User: The target is a four helix bundle protein from Bacillota.

Target sequence: MADSKLRDMSTEFAVKVIKVCDSVKGHYSLVNQLERSATLIGANIREAAYAHGKADFIAKLQISLKECYETEYWIELFSKAELLDADTAKELLNLCGTLRRILIASVNTAKTNKNDPTTEN

Starting binder: DEDEEDEEEIEKLTIQELLIVMELSKIGFLIFIKQGSISKKSAKKKEIKQFKKFDKIIEKKEKDSGEENPDSFRFLLKKEFYRFIDEIEKEN

Backbone model:
Amino acid sequence: MADSKLRDMSTEFAVKVIKVCDSVKGHYSLVNQLERSATLIGANIREAAYAHGKADFIAKLQISLKECYETEYWIELFSKAELLDADTAKELLNLCGTLRRILIASVNTAKTNKNDPTTEN
Amino acid sequence: DEDEEDEEEIEKLTIQELLIVMELSKIGFLIFIKQGSISKKSAKKKEIKQFKKFDKIIEKKEKDSGEENPDSFRFLLKKEFYRFIDEIEKEN
Repeated sequence: MADSKLRDMSTEFAVKVIKVCDSVKGHYSLVNQLERSATLIGANIREAAYAHGKADFIAKLQISLKECYETEYWIELFSKAELLDADTAKELLNLCGTLRRILIASVNTAKTNKNDPTTEN
Repeated sequence: DEDEEDEEEIEKLTIQELLIVMELSKIGFLIFIKQGSISKKSAKKKEIKQFKKFDKIIEKKEKDSGEENPDSFRFLLKKEFYRFIDEIEKEN
């Protein structure tokens, strides 16, 4: 399966979140949740490349998308709780938002382009 | 409905984000061919339709941005389109 820019982008995002989480003191269970959701974005993107068909491909991307929404929640929460400074939170939200927008469009594109068994023309 | 809603969503993406969506879509087509979910002919037809849709959106974005390098992304898109059509044909 080919490399992809989305795979690389999601990996770079995950690495950045891991480093940010290392800098947060206390609240270890919440920090673990942020780290988990952020890294699962990329993990599910990678799994989509090994999907067993259309439904599985879309399902993996949808799981990745769900993790994007959860990650954004944790970042916003950490910002409001002053566990992250505003500039760091903004940067992470921008990056996660980019992944989210790409995943939304990718899922919708996959749904509309793939399964039309009646259009042999 | 999905096509109309889908176009509105992708119109909000940057050109770089659109390129990434198109790349992932191509990965999907190759998976679907290998799994027998679609034929090579059907995949080529869908790729042509998708290319035309995304090319039109990128053309508009390049005009709206006022970039000094107009149509450079569209040239690369067309080149990549033909390359991928050939890849589909060679898929076993």

Model: All structures here are computed, so every effect on binding is a prediction rather than a measurement.

User: The first step makes binder replacements D6E, E9R and F32Q. D6 and E9 touch target N108, and F32 touches target G53, K54 and F57. What happens?

Model: The variant is predicted to bind worse. E6 gains a hydrogen bond to target T109, but R9 loses the one to N108, and Q32 keeps only K54. Lost aromatic packing may contribute.

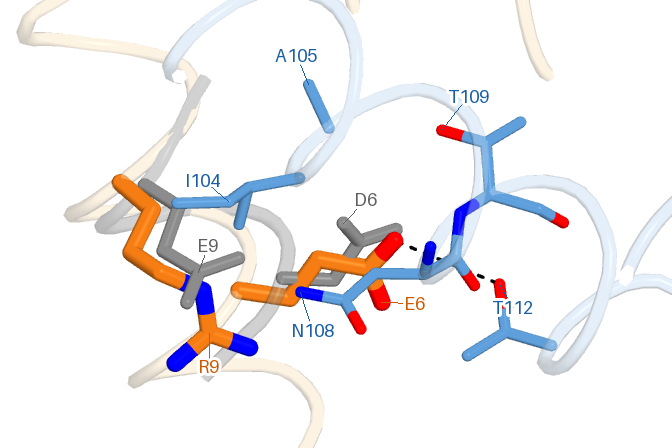
D6E and E9R near target N108 and T109, with old side chains gray, new ones orange and target residues blue. Dashes in these pictures mark polar contacts in a single prediction; the discussion ignores those that don't recur across predictions.

User: What about D6S, Q35S and K46Q? The old residues touch target N108, H52/G53 and N113, respectively.

Model: This is predicted to bind better and becomes the parent sequence. Both serines make little contact, and Q46 stays against N113 without the backbone hydrogen bond. Binder L24, I31 and Q50 gain packing, perhaps reflecting a better overall fit.

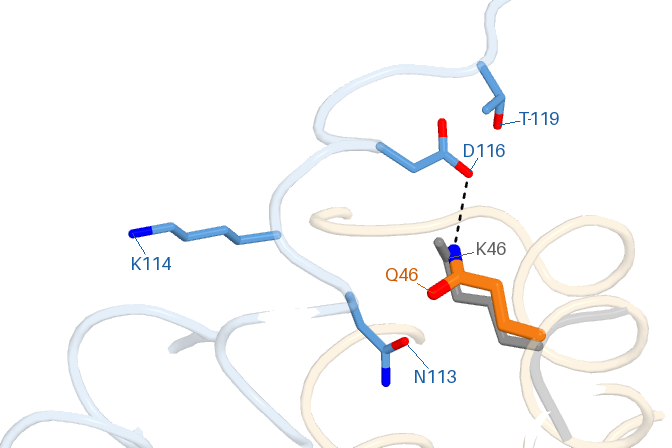
K46Q near target N113 and K114.

User: Next come E4Y, I10V and L24E. E4 has no stable contact, I10 grazes target A105, and L24 rests on target F57, L61 and S106.

Model: Predicted binding is about the same, so the parent sequence stays. E24 meets target L6 and hydrogen-bonds to target S4, possibly offsetting the lost leucine packing.

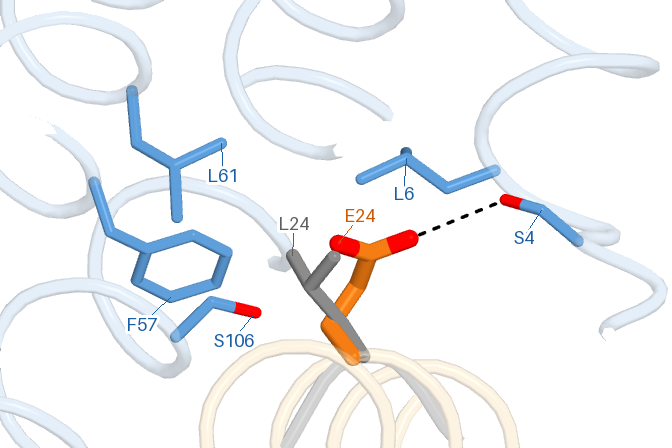
L24E among target S4, L6 and F57.

User: And L24R, L30K and S39Q? Besides those L24 contacts, L30 touches target M1, while S39 has no regular partner.

Model: The design is predicted to bind far worse. No reliable placement emerges, so contacts cannot explain it, though charging two hydrophobic positions may be costly.

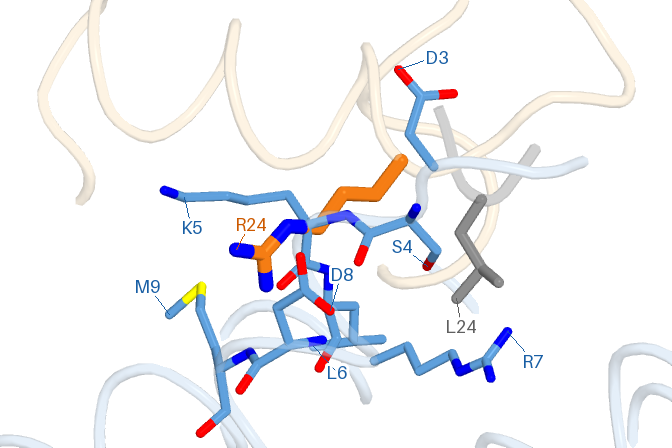
L24R overlaid on the parent sequence's pose, near target K5, L6 and R7.

User: How do E2P and L24T fare? E2 makes no lasting contact, and L24 still meets target F57, L61 and S106.

Model: Predicted to bind better, this becomes the parent sequence. T24 keeps only S106, while binder S39 and Q46 gain hydrogen bonds to target D116 and K114. The smaller threonine may let the binder settle against that loop, though proline could also contribute.

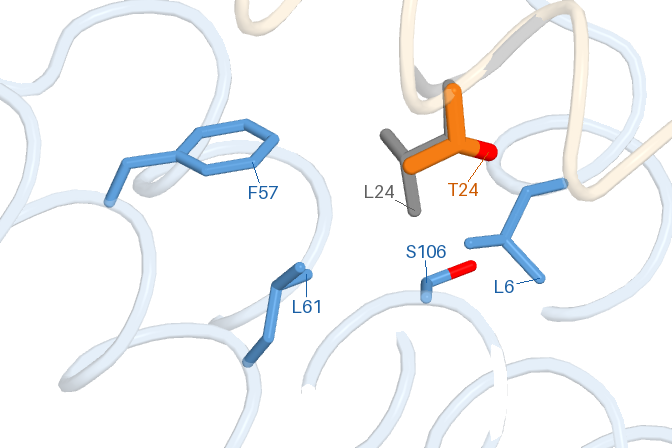
L24T near target F57, L61 and S106.

User: What about I20V and S25A? I20 lies against target K5, L6 and I102, and S25 brushes target T109 and N113.

Model: The pair is predicted to bind worse. V20 adds target M9, but A25 leaves N113, and binder S37 and S39 lose backbone bonds to target D116. Looser loop contact may be responsible.

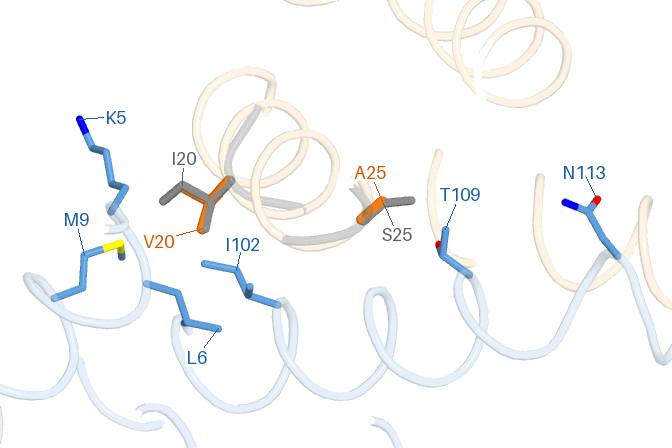
I20V and S25A near target M9, I102 and N113.

User: Then E9V, S37E and K63E? E9 touches target I104 and hydrogen-bonds to A105 and N108. S37 bonds to target K54 and D116, and K63 has no stable partner.

Model: These are predicted to bind worse. E37 keeps its bonds and adds packing, while V9 only grazes the target. The contacts don't single out a cause.

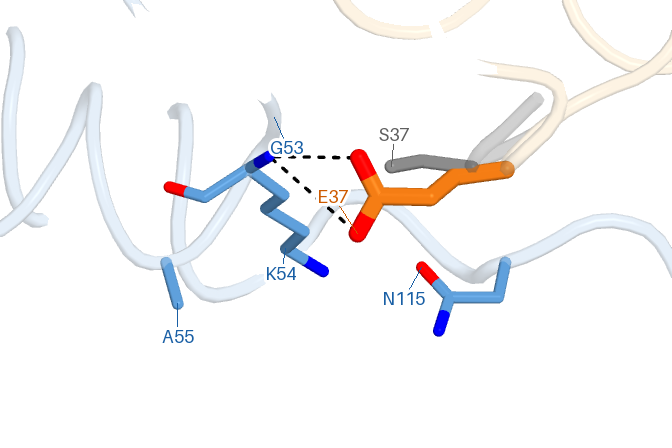
S37E beside target G53 and K54.

User: Consider E9L, E23H and Q46Y. E9 bonds to target A105 and N108, E23 meets target S4 and K5, and Q46 meets target N113 and K114.

Model: That combination is predicted to bind far worse. L9 and H23 pack without hydrogen bonds. Y46 reaches target D116, which loses its bonds to binder S37 and S39, suggesting the ring crowds that loop.

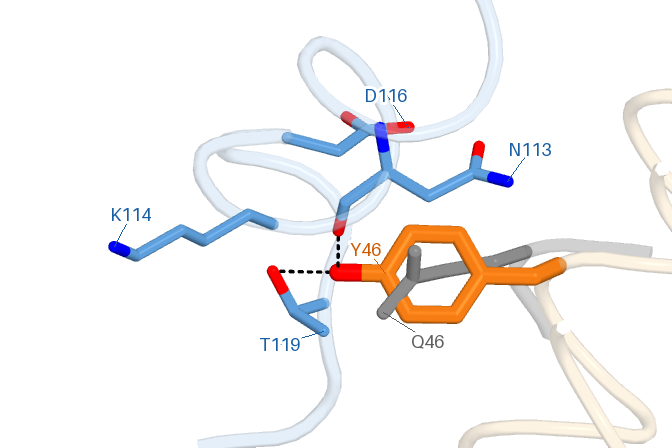
Q46Y near target N113 and D116.

User: And I10L, V21I and Q46L? I10 now lacks consistent contact, V21 touches target I102 and A105, and Q46 bonds to target K114.

Model: This step is predicted to bind worse. I21 keeps the same partners and L10 brushes A105, but L46 only grazes target T112. Leucine's side chain cannot hydrogen-bond, which may loosen the loop contacts.

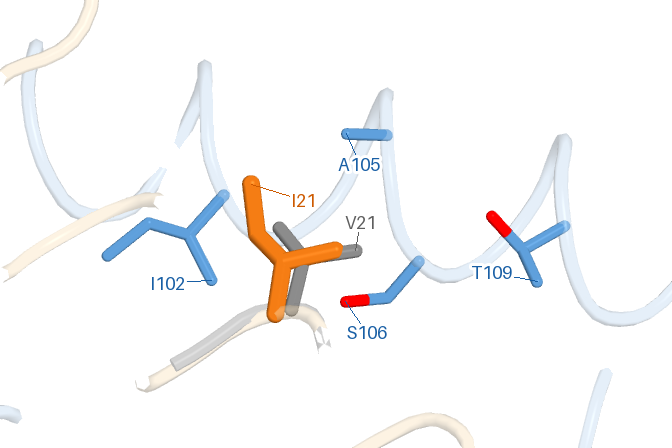
V21I against target I102 and A105.

User: What of L13R, T24S and I31V? L13 touches target R101, T24 target S106, and I31 target A49, A51, G53 and F57.

Model: Together they are predicted to bind far worse, although R13 bonds to the backbone of R101. S24 makes only faint contact and V31 loses G53 and F57, so the shorter side chains may leave gaps.

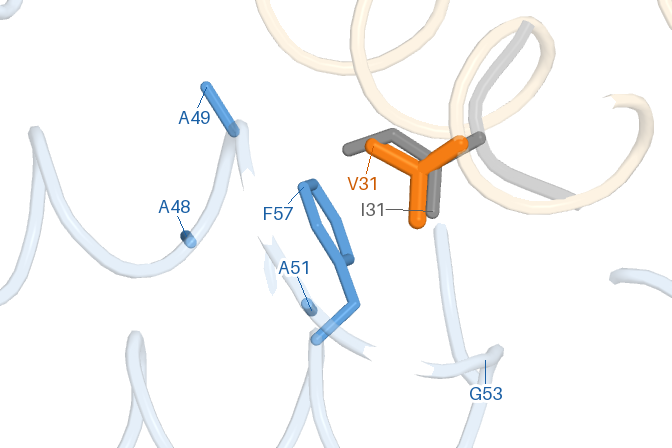
I31V near target A49, G53 and F57.

User: Next are E9L, I38M and S42E. E9 bonds to target A105 and N108, while I38 and S42 contact target D116.

Model: Predicted binding hardly changes, and the parent sequence stays. M38 and E42 leave D116, while L9 lies against target R101, I104 and A105. That packing may compensate for lost polar contacts.

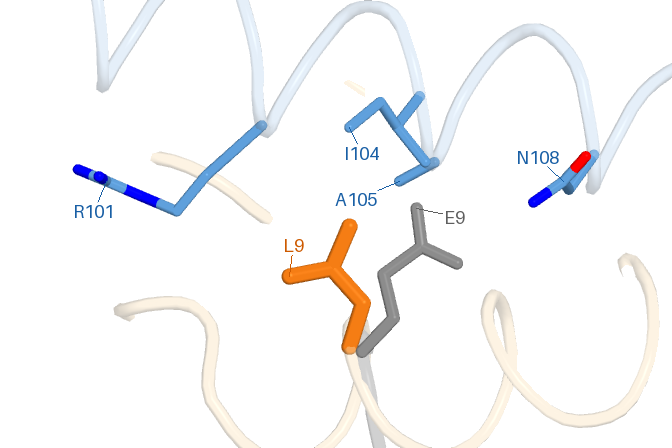
E9L near target R101, I104 and A105.

User: How about I20T, E23K and I38K? I20 touches target K5, L6 and I102, E23 bonds to the K5 backbone, and I38 touches target D116.

Model: The result is predicted to bind far worse, and the binder shifts. T20 keeps its partners, K23 forms a salt bridge with target D3, and K38 disengages. Reversing the charge at 23 may pull the helix out of place.

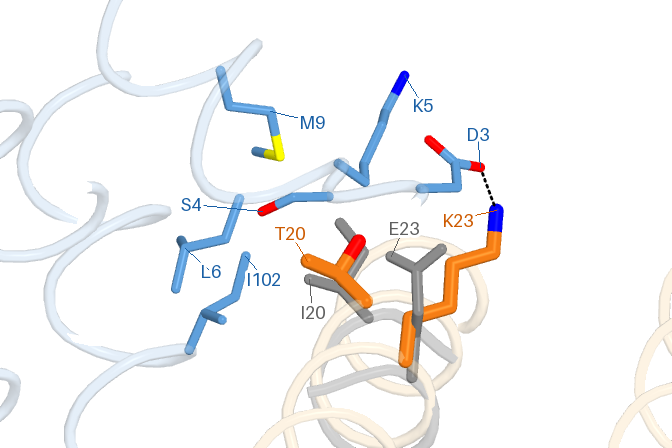
I20T and E23K near target D3, K5 and I102.

User: And I20V, E23D and F32Y? I20 and E23 have those same contacts, and F32 rests on target K54 and F57.

Model: This set is predicted to bind worse. V20 adds target M9, D23 keeps only the backbone bond, and Y32 reaches target N113 as binder Q46 loses its packing there. The shorter side chains may fit less snugly.

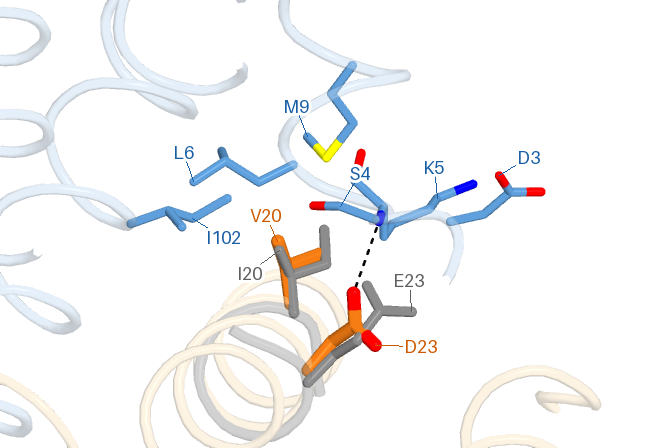
I20V and E23D near target S4, K5 and M9.

User: What about S6M and E9V? S6 brushes target N108, to which E9 hydrogen-bonds.

Model: They are predicted to bind about as well, leaving the parent sequence in place. M6 meets target A105 and N108, and V9 target R101 and I104. This packing may balance lost polar contacts, including binder E17's salt bridge to R101.

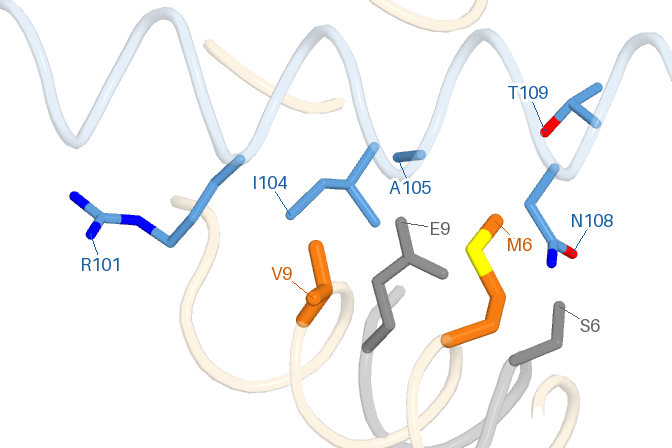
S6M and E9V near target I104, A105 and N108.

User: Then I20E and I31Y? I20 sits against target K5, L6 and I102, and I31 against target A49, A51, G53 and F57.

Model: The variant is predicted to bind far worse. E20 bonds to the K5 and L6 backbone, apparently displacing binder E23. Y31 meets target A49 and Y50 but loses F57. Both sites probably prefer aliphatic side chains.

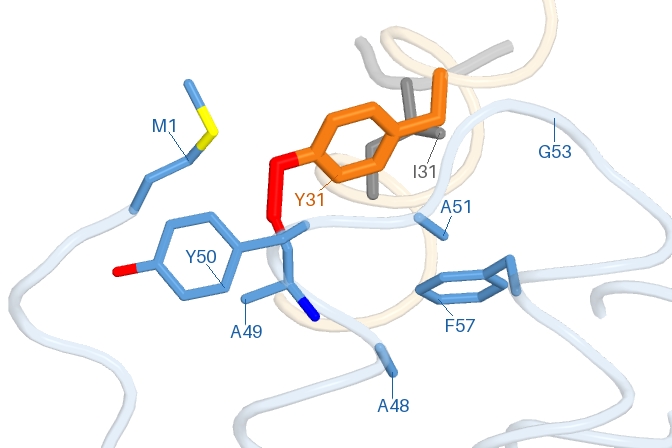
I31Y near target A49, Y50 and F57.

User: And E9L with G28L? E9 bonds to target A105 and N108, and G28 just reaches target F57.

Model: This is predicted to bind far worse. L9 keeps only target I104. L28 meets target K54, F57, A110 and N113, while binder F32 loses F57. Since E9L is tolerated in another combination, crowding at 28 is the likelier cause.

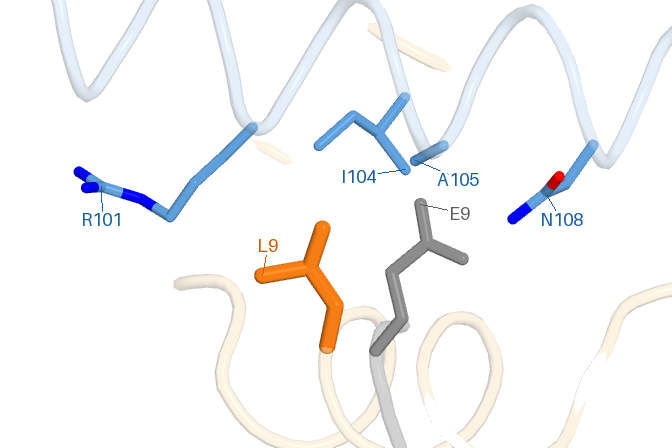
E9L near target I104 and N108.

User: Which design is best overall, and what does this target want?

Model: The best predicted binder carries E2P, D6S, L24T, Q35S and K46Q: DPDEESEEEIEKLTIQELLIVMETSKIGFLIFIKSGSISKKSAKKQEIKQFKKFDKIIEKKEKDSGEENPDSFRFLLKKEFYRFIDEIEKEN

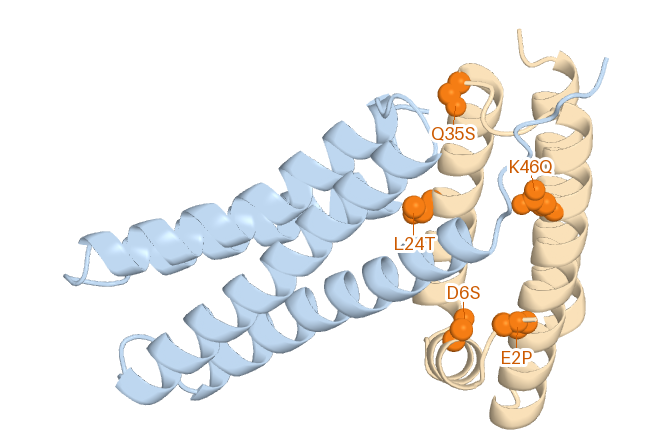
The final complex, with the target pale blue, the binder pale orange and changed side chains as orange spheres.

The predictions favor an interface carried by the binder's second helix: aliphatic I20 and V21 against target I102, I31 and aromatic F32 against target F57, and acidic E23 at the target K5 backbone. They also favor compact threonine at binder position 24, glycine at 28, and polar S37, S39 and Q46 along the target's N113 to D116 loop. Binder positions 6 and 9 appear more tolerant.

They disfavor bulk at binder position 28, positive charge at 23 or 24, smaller or polar residues at 20, resizing 31, and leucine or tyrosine at 46. Because the replacements come in groups, each individual preference remains an inference.